# Mutating a minibinder against an anti-sigma factor antagonist

Target, an anti-sigma factor antagonist from the Terrabacteria group: MEFGEQDAGTYMTLAPEGRLNLISAPPLKARVDDLVREGRTRVVVDLGAVDHIDSSGLGALVGGLKAARQAGGDLRIARAGEQVRAVLKLTNLDRILVPYRTVEEAGHDW

Starting binder, 83 residues: SGLSREEFLDEFREILDRALFRASDEELGRLFRALERLIKEVLASGVEDPVAEYRRRFPAIIAEFIKDIGAEDLLRRFRELLR

A model of the two together, with the target as the first chain:
């Protein structure tokens, strides 16, 4: 629900905190959709303060990725912790949602 | 198949990427709930190697997802990849 935003010029950064779950995933997805609608089609989701992700969180990230790419941009994730990386690997999403080490790395070619 | 591991992973990713981008938000939700259910079932089962059990069952979940979204071309590619 509550999460930080930062305009990095050529991309937007969204920084959710705590658990990315049934409660917090819809506001994140909605914000990505709004950014895409506004022409901000390049998004980095900074997961550095996220300690847990479930199916709702994964759905929001993949749905946001789809929305951004359909608009000609992309959605990337950065600073994923142990649990998030384990879930991405187990679900074979780590090649589609590549977990960048830093936000700057995720945005380096934007 | 005659594919290297790299070629296999590239084709798998291509098929999955295409399927994910065809899917509605509702269909994506069903996929991720099915994967979460599988994880819970495997952990509750008490099997010796839960990661191996998950990986054994994972392709069937993906095939059903591709079928559910009506992507018959991707379903044929996916089944061929797994042979």
């Amino acid at each position: 629900m509550e999460f930080g935003e930062q305009d990095a010029g050529t991309y937007m950064t969204l920084a959710p905190e705590g658990r990315l779950n049934l409660i917090s995933a819809p506001p994140l997805k909605a914000r990505v959709d709004d950014l895409v609608r506004e022409g901000r089609t390049r998004v980095v989701v900074d997961l550095g303060a996220v300690d847990h992700i479930d199916s709702s969180g994964l759905g929001a990230l993949v749905g946001g990725l789809k929305a951004a790419r359909q608009a000609g941009g992309d959605l990337r994730i950065a600073r994923a912790g142990e649990q998030v990386r384990a879930v991405l690997k187990l679900t074979n999403l780590d090649r589609i949602l590549v977990p960048y080490r830093t936000v700057e790395e995720a945005g380096h070619d934007w | 198949s005659g594919l290297s591991r790299e070629e296999f992973l590239d084709e798998f990713r291509e098929i999955l990427d295409r399927a994910l981008f065809r899917a509605s938000d509702e269909e994506l939700g069903r996929l991720f709930r099915a994967l979460e259910r599988l994880i819970k079932e495997v952990l509750a089962s008490g099997v010796e190697d839960p990661v191996a059990e998950y990986r054994r069952r994972f392709p069937a979940i993906i095939a059903e997802f591709i079928k559910d979204i009506g992507a018959e071309d991707l379903l044929r590619r996916f089944r061929e990849l797994l042979r």

The site comprised the target's helical surface from S55 to Q70, nearby K29, and a helix end and loop spanning K89 to I96. It mixed hydrophobic side chains with polar and basic ones, and the binder met it with three helices. All structures and binding effects here are computed estimates that would need experimental confirmation.

Each design was made from, and compared with, the best so far, called the incumbent.

## 1. R13H

Once R13H was made, the binder was predicted to bind more tightly. In helix 1, arginine had rested against the target's R95. Histidine kept that contact and hydrogen-bonded to the target's N92 and R95, perhaps also easing repulsion between positive charges. The binder's R55 gained hydrogen bonds to the target's K89 backbone and N92. R13H was carried forward.

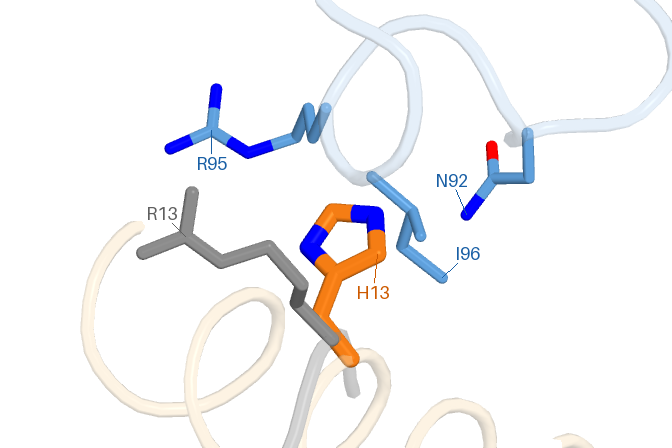
R13H, with the old side chain gray, the new one orange and target residues N92, R95 and I96 blue. These views use one predicted model apiece and draw its polar contacts as dashes; only those that persist from model to model count as bonds in the text.

## 2. E36Q

The computed effect of E36Q on binding was negative. Glutamine removed a helix 2 charge near the target's acidic D54 and added a hydrogen bond to the target's S55 backbone. Both changes looked helpful, but the binder's R55 lost its new hydrogen bonds, which may have outweighed them. Glutamate stayed.

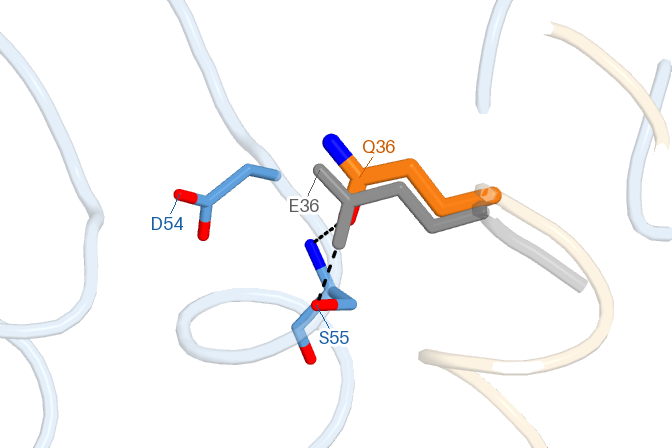
E36Q beside target residues D54 and S55.

## 3. I39V

With I39V in place, the modelled binder engaged the target less well than the incumbent did. Isoleucine in helix 2 had packed against the target's L90, which valine, one carbon smaller, only grazed. The binder's R55 also lost its bond to the target's N92. Isoleucine's extra reach probably mattered, and it was retained.

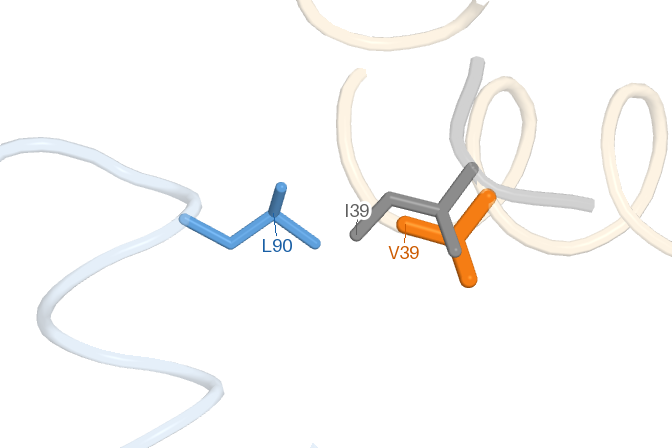
I39V beside target residue L90.

## 4. A23E

For A23E, predicted binding worsened greatly. The alanine, in the loop after helix 1, had hydrogen-bonded through its backbone to the target's K66. The mutant could not be placed reliably on the target, so no contacts could explain the loss. It was discarded.

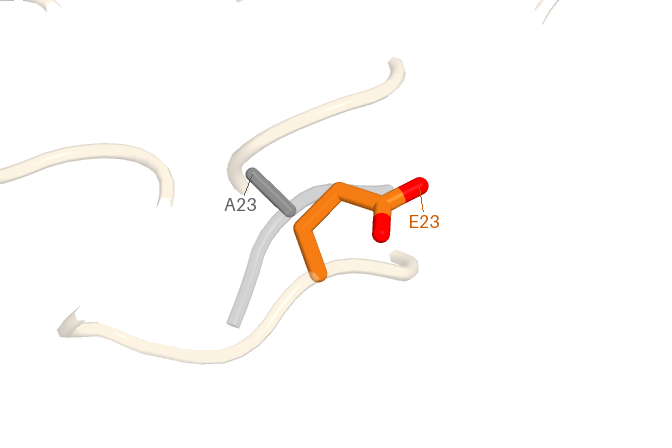
A23E, with the old binder laid onto the new pose and no target residue near enough to draw.

## 5. L16Y

In predicted binding, the L16Y variant was greatly improved. Leucine in helix 1 had only brushed the target's N92 and I96. Tyrosine packed against N92 and hydrogen-bonded to the target's T91 backbone, while the binder's D17 gained contact with I96. The long ring apparently carried its hydroxyl to a partner that leucine could not use. This design became the incumbent.

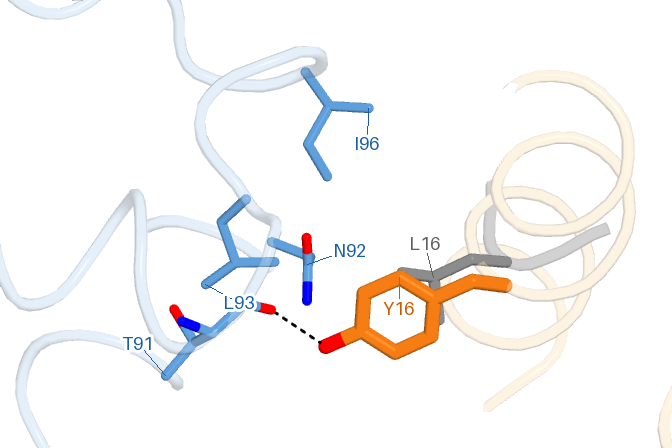
L16Y among target residues T91, N92, L93 and I96.

## 6. Y54M

Once Y54M was made, the binder was expected to bind about as before. Methionine in helix 3 kept tyrosine's packing against the target's L90 but lost the hydrogen bond to its backbone. Either that bond mattered little or other shifts compensated, such as a salt bridge from the binder's D17 to the target's R69. Tyrosine stayed.

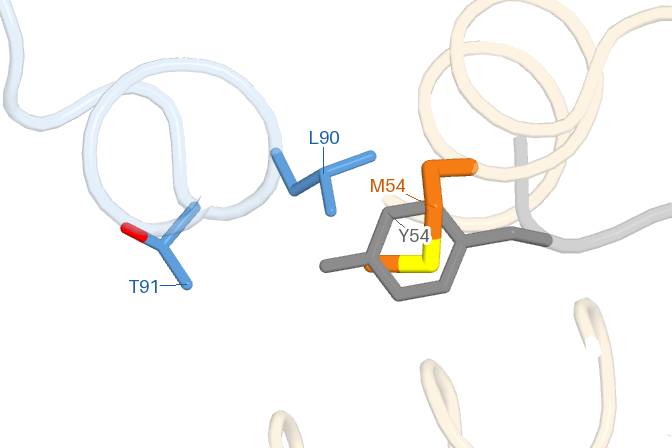
Y54M beside target residues L90 and T91.

## 7. F58Y

The modelled effect of F58Y on binding was neutral. This helix 3 position traded packing against the target's N92 for a hydrogen bond to it. A hydroxyl must give up bonds to water to make such a contact, which may explain the even exchange. The incumbent stood.

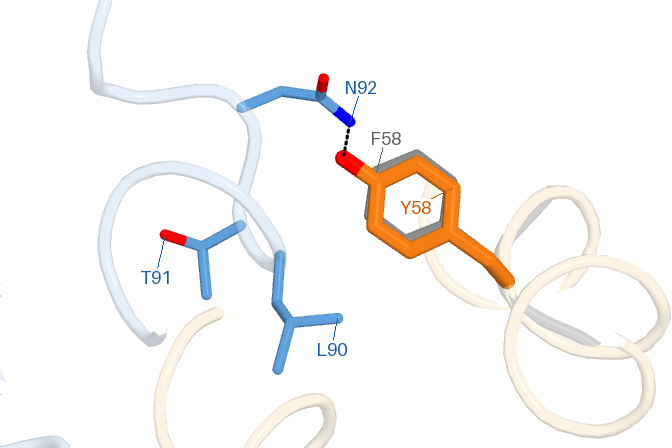
F58Y near target residues L90, T91 and N92.

## 8. P59F

With P59F in place, the binder was predicted to engage the target about as well as the incumbent. Neither residue at this helix 3 position touched the target consistently, so the ring presumably had little to add. Proline remained.

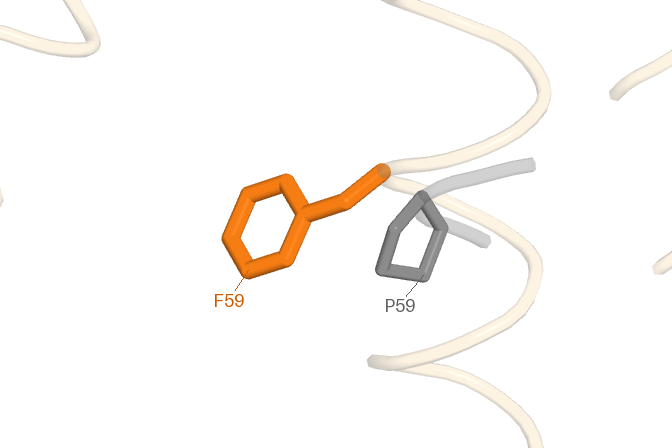
P59F, with no target residue near enough to draw.

## 9. R55Y

For R55Y, computed binding held. In the incumbent, this helix 3 arginine hydrogen-bonded to the target's backbone at K89 and L90 and lay against L90. Tyrosine kept only the packing, suggesting that the bonds were dispensable here and cautioning against blaming earlier losses on them alone. The mutation was not kept.

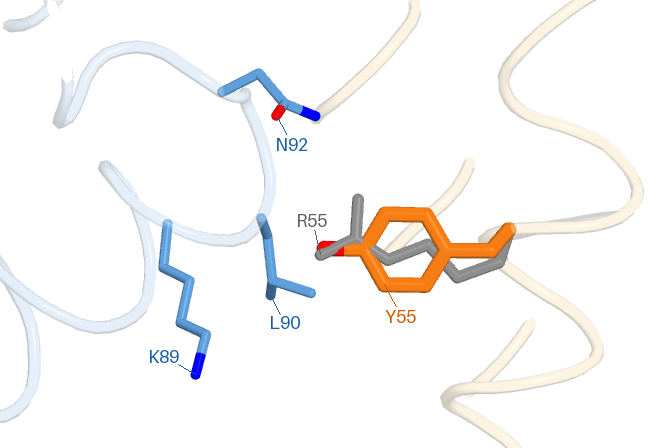
R55Y near target residues K89, L90 and N92.

## 10. D10P

In predicted binding, the D10P variant was essentially unchanged. Proline removed a salt bridge from helix 1 to the target's R95, but the binder's D17 paired with R95 instead, possibly covering the loss. Aspartate stayed.

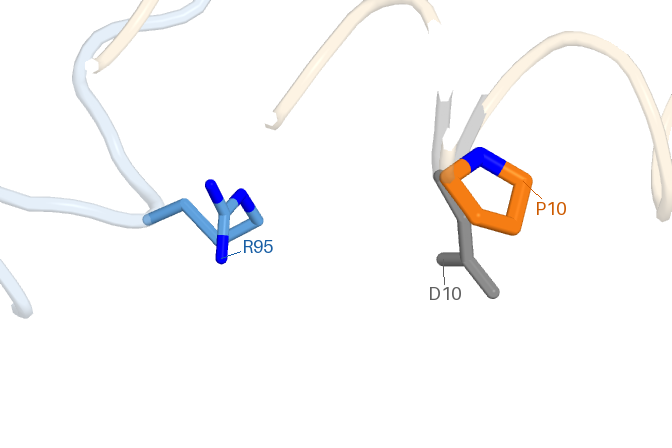
D10P beside target residue R95.

## 11. A23Q

Once A23Q was made, the binder was predicted to bind far more loosely. The backbone hydrogen bond to the target's K66 survived, but the binder's D10, F12 and F21 lost contacts with the target's R95, N92 and K66, respectively. Since neutral glutamine and charged glutamate both fared badly, bulk in this loop seemed a likelier cause than charge. Alanine was retained.

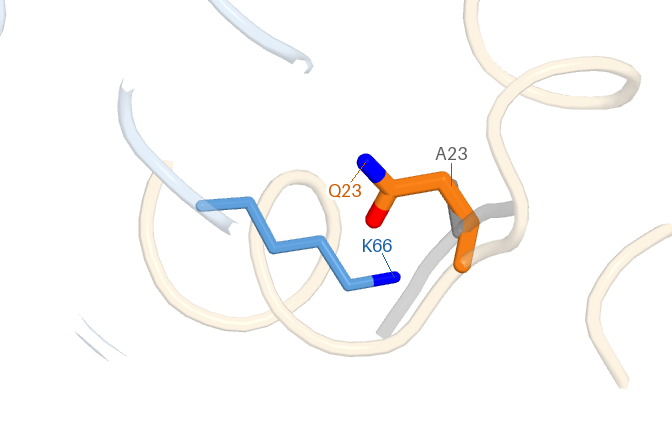
A23Q beside target residue K66.

## 12. L9D

The computed effect of L9D on binding was positive. Both helix 1 residues only skimmed the target's R95, so direct contacts did not explain the gain. Aspartate may have attracted R95 at a distance. The binder's Y16 also gained packing against the target's L93 and I96, although its F21 lost a backbone bond to the target's K66. L9D was carried forward.

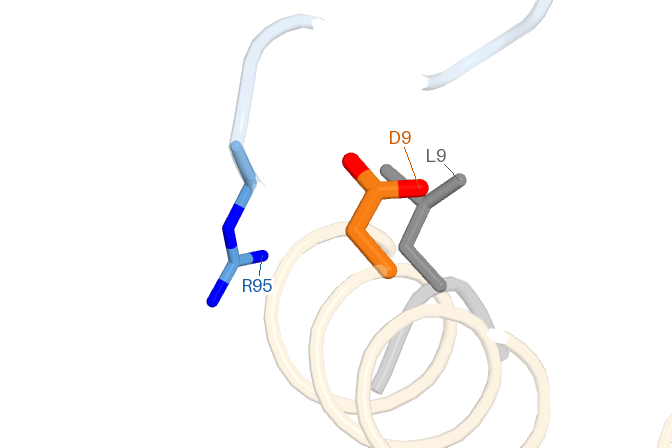
L9D near target residue R95.

## 13. F21G

With F21G in place, the modelled binder engaged the target about as well as the incumbent. The ring, late in helix 1, had lain against the target's R69 and Q70, whereas glycine scarcely reached the target's K66 and Q70. Packing against these flexible polar side chains apparently contributed little. The incumbent stood.

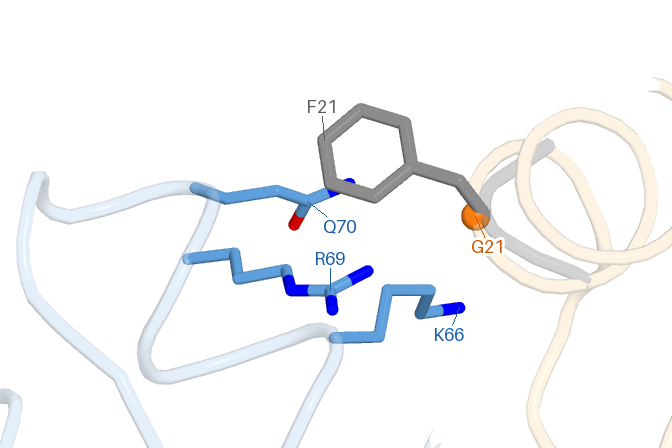
F21G near target residues K66, R69 and Q70.

## 14. L28I

For L28I, predicted binding held. Both isomers packed from helix 2 against the target's V62, suggesting that this hydrophobic contact tolerated either branching pattern. Leucine remained.

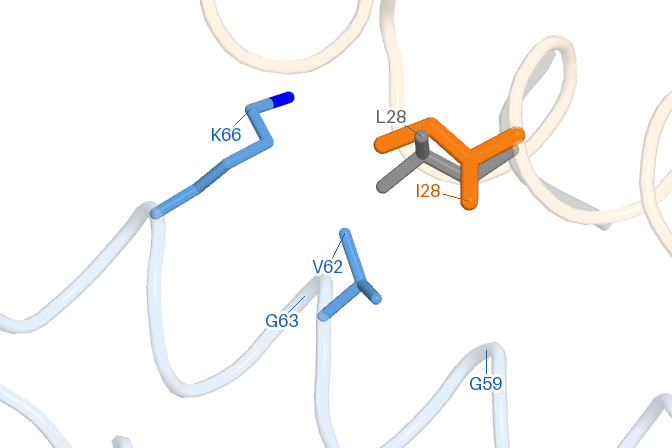
L28I near target residues G59, V62, G63 and K66.

## 15. Y16L

In computed binding, the Y16L variant was severely impaired. Leucine still touched the target's N92 and I96 but lost the T91 backbone hydrogen bond and the L93 packing. This reversal mirrored design 5 and supported a major role for tyrosine, though it could not separate ring from hydroxyl. Tyrosine stayed.

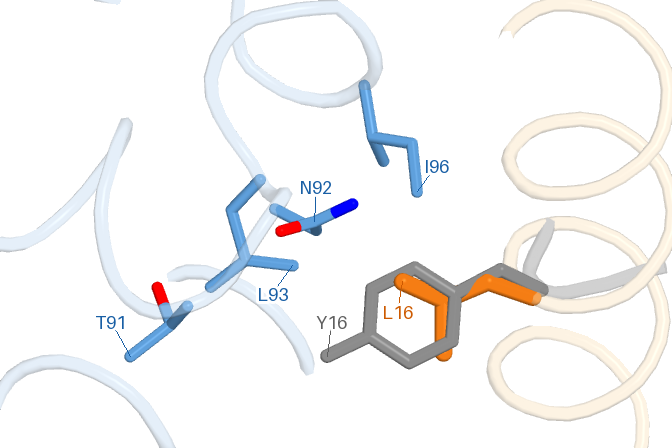
Y16L among target residues T91, N92, L93 and I96.

## 16. F21E

Once F21E was made, the binder was expected to bind much as before. Glutamate lost contact with the target's Q70 but still lay against R69 and formed a salt bridge with it. The binder's D25 gained another with the target's K66. Competition from water may have left these pairs worth little, and, as with glycine, the ring seemed expendable. The mutation was not kept.

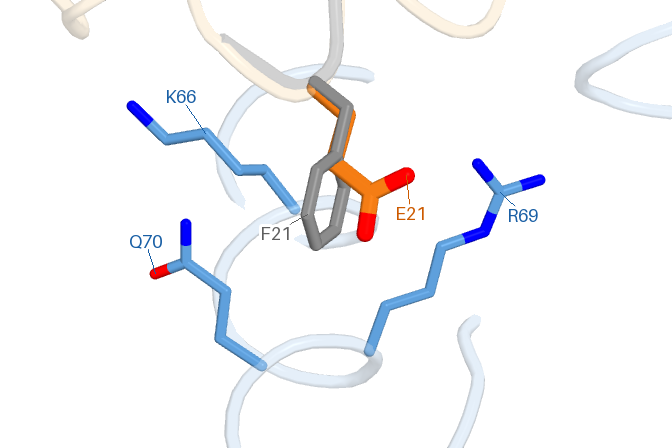
F21E near target residues K66, R69 and Q70.

## What the target wants from a binder

Design 12, carrying L9D, R13H and L16Y, was the best overall and was predicted to bind far better than the start.

Final sequence: SGLSREEFDDEFHEIYDRALFRASDEELGRLFRALERLIKEVLASGVEDPVAEYRRRFPAIIAEFIKDIGAEDLLRRFRELLR

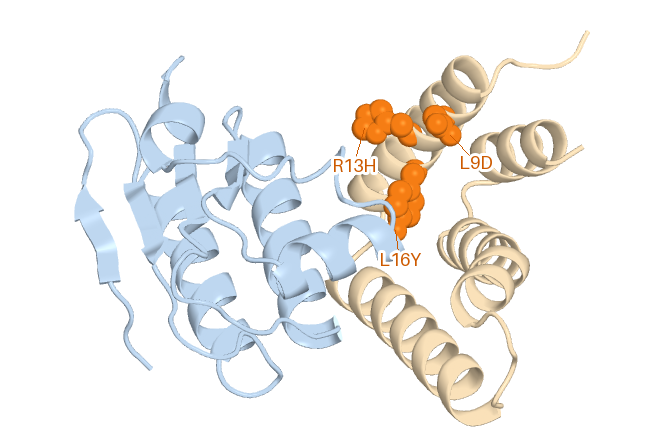
The final complex, with the target pale blue, the binder pale orange and side chains that differ from the start as orange spheres.

Above all, the predictions favored tyrosine at binder position 16, reaching the target's T91 backbone and packing against the following loop. Near the target's R95, they preferred histidine to arginine at 13 and aspartate to leucine at 9. They also favored keeping a small alanine at 23, glutamate at 36 and isoleucine at 39. The binder's F32 covered the target's surface around L58, G59 and V62, but was never varied.

Binder positions 10, 21, 28, 54, 55, 58 and 59 tolerated the single mutations tried, and an extra hydrogen bond or salt bridge did not guarantee better predicted binding. The predictions argued most strongly against leucine at 16 and the larger side chains tried at 23, and also against glutamine at 36 and valine at 39.